Variants of a minibinder against the StuA APSES domain

Target, the HTH APSES-type domain of cell pattern formation-associated protein StuA from Emericella nidulans: RVTATLWEDEGSLCYQVEAKGVCVARREDNGMINGTKLLNVAGMTRGRRDGILKSEKVRNVVKIGPMHLKGVWIPFDRALEFANKEKITDLLYPLFVQHISNLLYHP

Starting design, a 79-residue minibinder: SEELERKVKEFQKYFTDENLDKGINEYIEEGYDEDDEDYAAFAAFMVMVENGINPDNITDELLEYFKQYTLRYIERRRQ

The two are predicted to dock like this:
Amino acid sequence: RVTATLWEDEGSLCYQVEAKGVCVARREDNGMINGTKLLNVAGMTRGRRDGILKSEKVRNVVKIGPMHLKGVWIPFDRALEFANKEKITDLLYPLFVQHISNLLYHP
Amino acid sequence: SEELERKVKEFQKYFTDENLDKGINEYIEEGYDEDDEDYAAFAAFMVMVENGINPDNITDELLEYFKQYTLRYIERRRQ
């Protein structure tokens, strides 16, 4: 299921999917995905996760705000590559759909 | 096990005090405000990656070995 929240600090809508108890978000404005939460779904230890994300060329670190939005944000294509490599793409697949707004869950 | 021993011998040369200190400082520079018992694993990972090791070749077992090495280094520094 895909839900959405307004990220007021950034002025962007965020779409999110929950997998294995972890909420993973994608920004509407630039398509960046929270890599910290994505790699948590993969079950990586924190040290490995943070080391991998430190090595990313393009990244944005969010230290303040809602818990599911904190972390290291990475480009869409890089996030998809990680998801494929860790074999978690099916768990998070709605996050990678081009027109993700069409999948919004309305309770 | 034999593959692990080979890689340990190959990678051990990179685990100098200077490289370990750099890896630990990189964690601090990221400004993570979390209680992280795994910062030694971060430093060990960065020592290997920054010395040219492909992250895909760093198994969990290898990282655990060097995490423990790094924890012992950190304990020695505190004395």
């Amino acid at each position: 299921r895909v839900t959405a929240t307004l990220w007021e600090d950034e002025g962007s809508l965020c779409y999110q999917v929950e997998a294995k108890g972890v909420c993973v978000a994608r920004r509407e404005d630039n398509g960046m995905i929270n890599g910290t939460k994505l790699l948590n779904v993969a079950g990586m230890t924190r040290g490995r996760r943070d080391g991998i994300l430190k090595s990313e060329k393009v990244r944005n670190v969010v230290k303040i705000g809602p818990m599911h939005l904190k972390g290291v944000w990475i480009p869409f294509d890089r996030a998809l590559e990680f998801a494929n490599k860790e074999k978690i793409t099916d768990l998070l697949y709605p996050l990678f759909v081009q027109h993700i707004s069409n999948l919004l869950y309305h309770p | 096990s034999e593959e692990l021993e080979r890689k340990v011998k190959e990678f051990q040369k990179y685990f100098t005090d200077e490289n370990l200190d750099k890896g630990i400082n990189e964690y601090i520079e990221e400004g993570y405000d979390e209680d992280d018992e795994d910062y030694a694993a971060f430093a060990a990972f960065m020592v290997m990656v920054e010395n040219g090791i492909n992250p895909d070749n760093i198994t969990d077992e290898l990282l655990e070995y060097f995490k423990q090495y790094t924890l012992r280094y950190i304990e020695r520094r505190r004395q």

The site centres on the target helix running from R46 to S55. Its glycines, G47 and G51, leave room for binder side chains to lie close to the backbone, and the charged R46, R48, D50 and K54 surround them. The starting binder covers this patch with F42, F45 and M46 of helix 3. Around it, binder acids form salt bridges: E30 with target K54 and R59, E34 and D36 with target R46, D56 with target K85, and D60 with target R48.

All structures, and the direction of every change in binding, are computed predictions that no measurement has confirmed. Replacements are always in the binder. Each mutant is made from and compared with the reference, the best design so far, which is initially the starting design.

1. D36V scores level with the reference. Valine gives up the packing and salt bridge that D36, in helix 3, makes with target R46, but also removes a negative charge near target D50. These effects may offset each other, helped by new contacts such as a salt bridge from binder E34 to target R49. D36 stays.

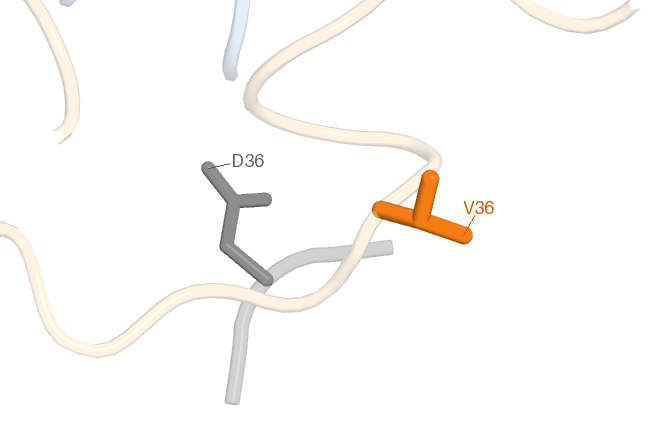
D36V, with the old binder laid onto the new pose, the old side chain gray and the new one orange; target residues, blue in close-ups, are too distant to appear here. The close-ups each come from a single predicted structure, whose polar contacts are dashed; the text counts only contacts that most of the models share.

2. E50H+E75R leaves predicted binding about the same and is not kept. Neither glutamate, in helices 3 and 4 respectively, has a steady contact with the target. The mutant cannot be placed reliably, so any contacts of the new side chains are unknown.

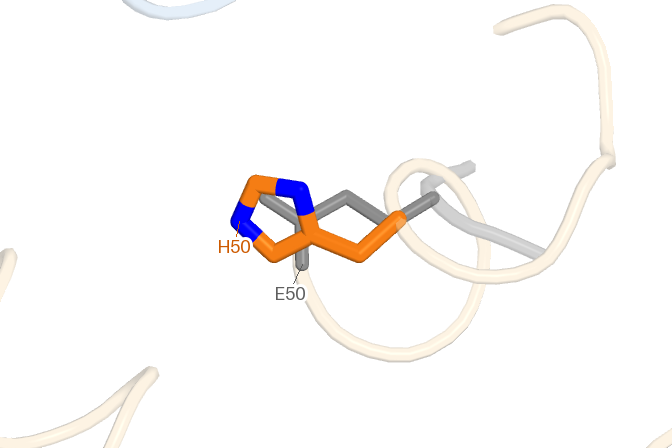
E50H, with no target residue near enough to draw.

3. E30D+F45Y gives no clear predicted gain or loss. In the reference, E30 of helix 2 supplements its salt bridges with a backbone hydrogen bond to target K63, while F45 rests against target R48, G51 and I52. The replacements shorten the acid and add a hydroxyl to the ring, but an uncertain pose hides how either is accommodated. The reference stands.

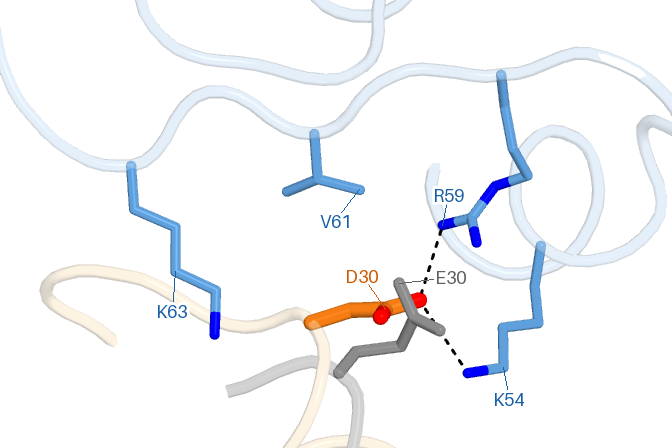
E30D beside target K54, R59, V61 and K63.

4. E30D+G31D scores about the same as the reference and is set aside. Binder G31, in a loop, only grazes target K63. An aspartate there could in principle attract the lysine, but there is no dependable model of the complex to show such a pairing.

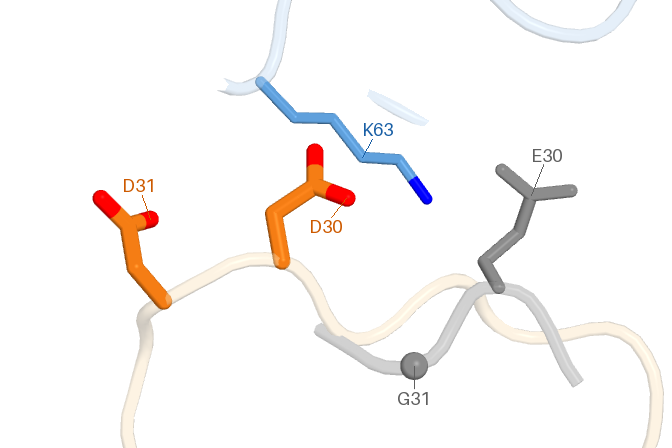
E30D+G31D near target K63, with the old binder laid onto the new pose.

5. D56I leaves the modelled interaction essentially unchanged. Isoleucine cannot form the salt bridge that this loop aspartate makes with target K85, which suggests that the bridge adds little, although the mutant's placement is unresolved. D56 is retained.

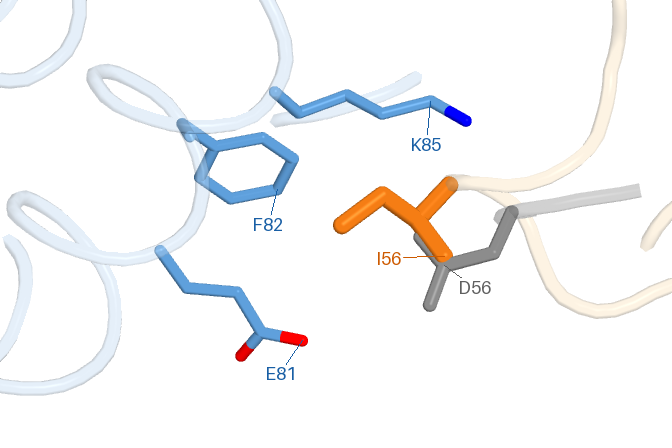
D56I with target E81, F82 and K85, the old binder superimposed on the new pose.

6. Y39M+A41E gives a large predicted gain and becomes the reference. Both positions lie in helix 3, and residue 39 has no steady target contact before or after. Where A41 only brushes target G47, E41 packs against it and hydrogen-bonds to its backbone and to target T45. Binder D38 also gains a salt bridge with target R46. A carboxylate suits the exposed backbone amides at the start of a helix, a plausible source of the gain, but the two replacements are not tested separately.

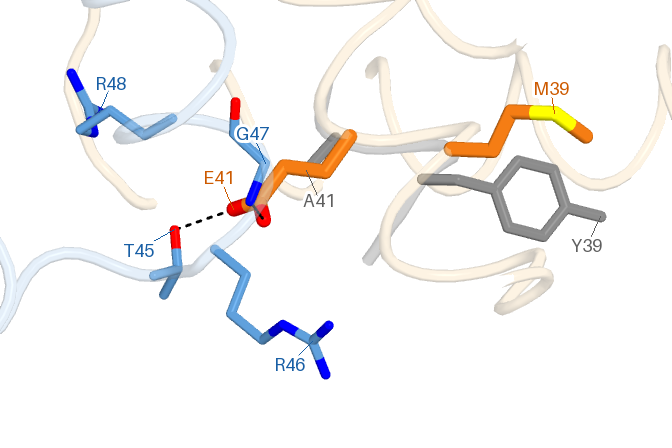
Y39M+A41E with target T45, R46, G47 and R48.

7. E30A+Y32R is predicted to impair binding and is dropped. Loop residue 32 still lies against target D50 and, as arginine, adds a salt bridge to it. Alanine, however, loses all of E30's contacts with target K54, R59 and K63, and binder F42 and F45 lose some packing. The new ion pair apparently fails to cover these losses.

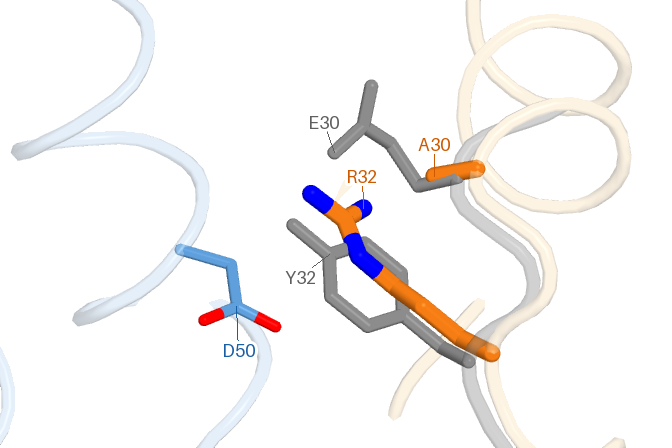
E30A+Y32R with target D50, the old binder laid onto the new pose.

8. E50Y probably weakens predicted binding, so the reference is unchanged. Neither side chain at this helix 3 position holds a steady target contact. Elsewhere, binder E30 loses its backbone hydrogen bond to target K63 and binder M46 parts from target K54, while binder D35 gains a salt bridge with target R46. Any cost seems to be indirect.

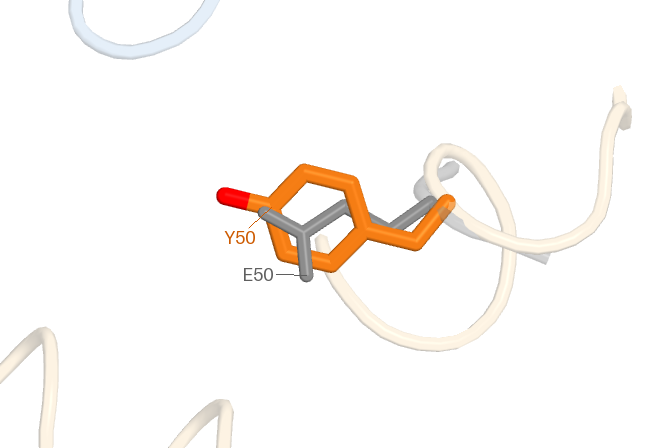
E50Y, with no target residue within drawing distance.

9. E41D scores far below the reference. Aspartate keeps the hydrogen bonds to target T45 and G47 and even adds one to the backbone of target R48. Yet binder E30 loses its links to target R59 and K63, and the salt bridge to target R46 passes from binder D38 to E34. The shorter side chain may pull the binder out of position to reach the same partners. E41 stays.

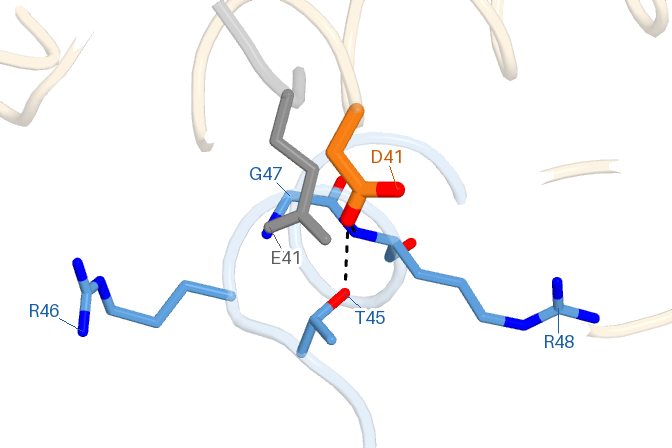
E41D with target T45, R46, G47 and R48.

10. D56Q+T59W makes little difference to predicted binding and is not carried forward. Glutamine trades the salt bridge with target K85 for a glancing contact. At loop position 59, tryptophan only skims target R48, as threonine does, so its bulk finds little to cover.

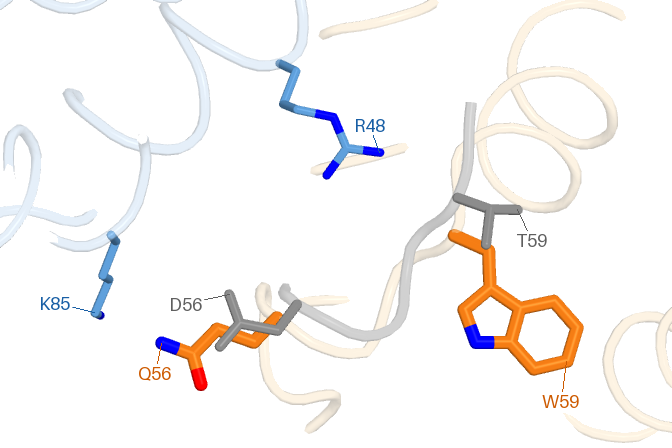
D56Q+T59W with target R48 and K85.

11. I58Y produces a large predicted loss and is discarded. Binder I58 hydrogen-bonds to target R48 through its backbone, which tyrosine could also do in principle. The larger ring may disturb the loop that presents this backbone, but without a trustworthy pose the contacts cannot explain the result.

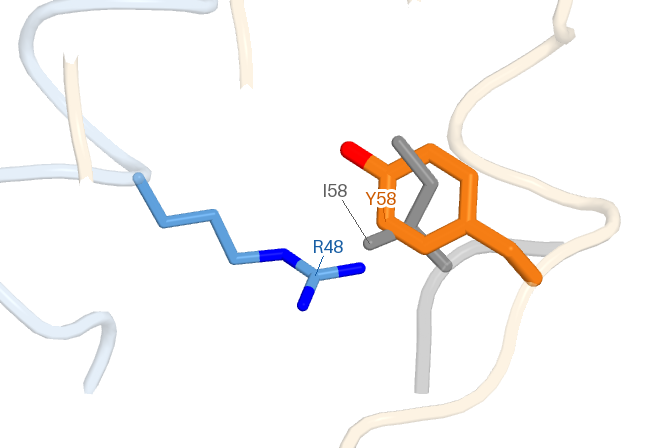
I58Y beside target R48.

12. With D56W, predicted binding is stronger, and this mutant becomes the reference. In place of a lone salt bridge to target K85, tryptophan packs against target M44, I52, F82, K85 and E86. Its broad ring probably buries a hydrophobic patch that aspartate leaves open. The smaller isoleucine brings no such gain in mutant 5, albeit on an earlier background, so size and shape seem to matter as well as hydrophobicity.

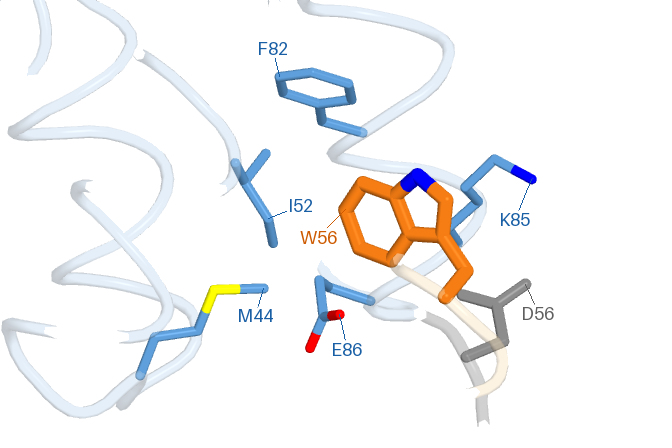
D56W with target M44, I52, F82, K85 and E86.

13. E30D on its own scores on a par with the reference. The shorter acid keeps only the salt bridge to target K54. Binder Y32 moves from target D50 to K63, and binder Y27 gains a hydrogen bond to target R46, which may compensate for the reduced reach. E30 remains.

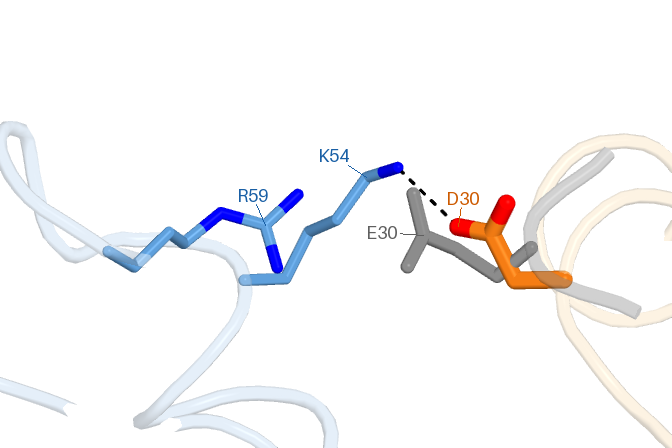
E30D with target K54 and R59.

14. With D38L+W56F, the modelled interaction gets much weaker. Leucine removes a helix 3 acid that lies against target R46, and phenylalanine offers a smaller ring to the patch that W56 covers. Either could be costly, but they change together and the pose is unreliable, so the loss cannot be apportioned. Neither is kept.

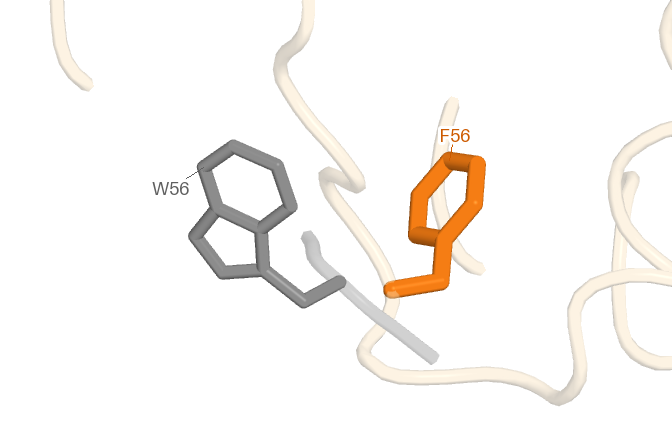
W56F, with the old binder laid onto the new pose and no target residue close enough to show.

15. W56Q scores below the reference. Glutamine still touches target K85 but gives up target M44, I52, F82 and E86. This supports the inference that tryptophan earns its place by covering nonpolar surface, and W56 stays.

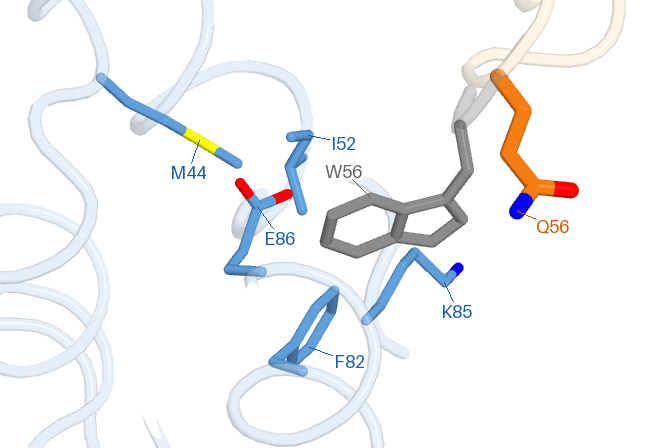
W56Q with target M44, I52, F82, K85 and E86.

16. D60E is predicted to leave binding about as it is. Despite the conserved charge, the helix 4 salt bridge with target R48 fades to a marginal contact. Binder E41 gains a hydrogen bond to that arginine's backbone, perhaps balancing the loss. The reference keeps D60.

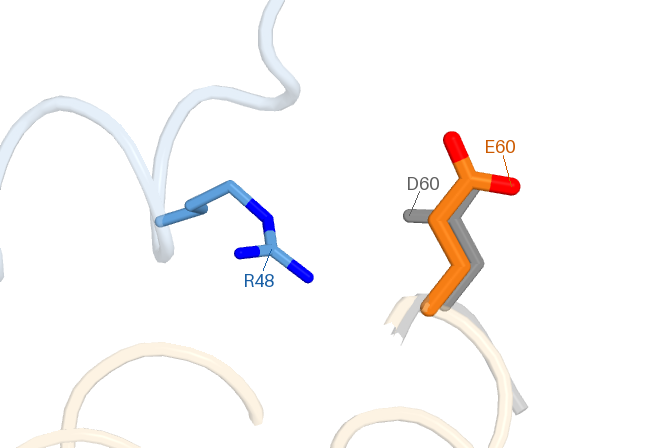
D60E beside target R48.

17. E50Y, now in the presence of W56, is predicted to improve binding and joins the reference. Tyrosine lightly touches target K54, where glutamate has no steady contact. Binder E41 gains a hydrogen bond to the backbone of target R48, while binder E30 stops packing against target K54 but keeps the salt bridge. These small shifts do not clearly explain the gain. The contrast with mutant 8 suggests that the effect depends on the background.

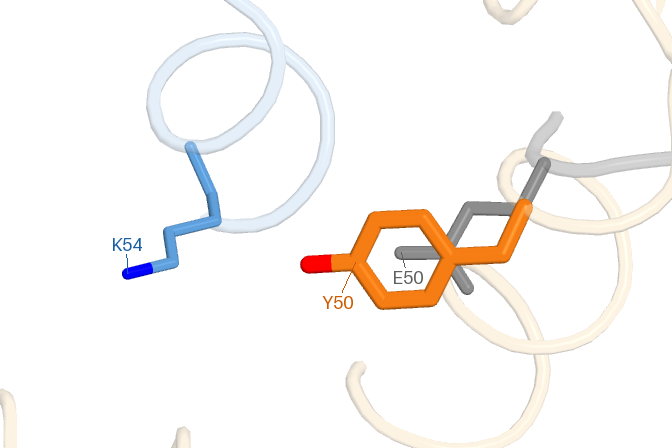
E50Y beside target K54.

18. Y32N+F45L makes predicted binding far weaker and is not adopted. Asparagine leaves target D50 to hydrogen-bond with target R46. Leucine still meets target R48 and G51 but no longer reaches I52. Binder E30 also loses target R59 and K63 and comes near the like-charged target D50, and binder E41 loses its hydrogen bond to target G47. Thinner central packing and a rearranged edge may both contribute.

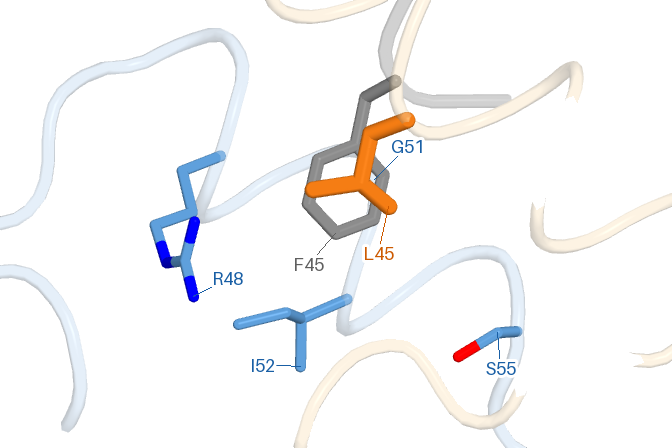
F45L with target R48, G51, I52 and S55.

The best design overall is mutant 17, which carries Y39M+A41E+E50Y+D56W. It scores far above the starting design, and its interface is predicted with confidence.

Final sequence: SEELERKVKEFQKYFTDENLDKGINEYIEEGYDEDDEDMAEFAAFMVMVYNGINPWNITDELLEYFKQYTLRYIERRRQ

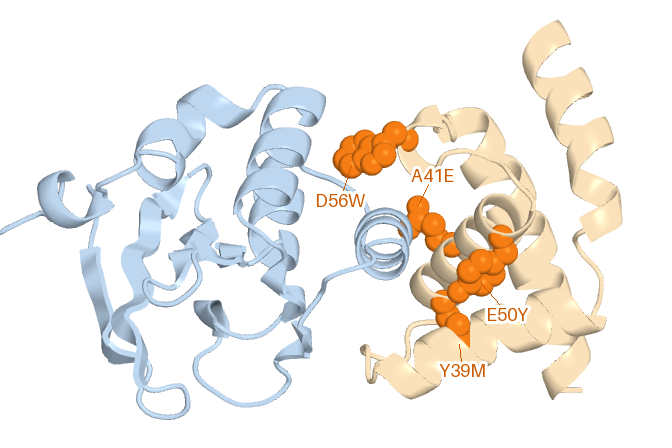
The whole final complex, with the target pale blue, the binder pale orange and the side chains that differ from the start as orange spheres.

The predictions favor a binder that lays large hydrophobic side chains across the target helix around G51, as binder F42, F45 and M46 do, with an anchor on either side. One anchor is a glutamate at binder position 41, which hydrogen-bonds to target T45 and the backbone of G47 and R48. The other is a tryptophan at binder position 56, covering target M44, I52 and F82.

At the rim, the favored design meets basic residues with acids: binder position 30, where glutamate or aspartate serves, faces target K54, binder D33 and D38 face target R46, and binder D60 faces target R48. Tyrosine at binder position 50 is favored only in the background containing W56.

The predictions argue against shortening E41, putting tyrosine in place of I58, or exchanging W56 for a smaller polar residue. They also disfavor E30A+Y32R, D38L+W56F and Y32N+F45L, though only as pairs. An extra local hydrogen bond or salt bridge is no assurance of a predicted gain when contacts elsewhere are lost with it.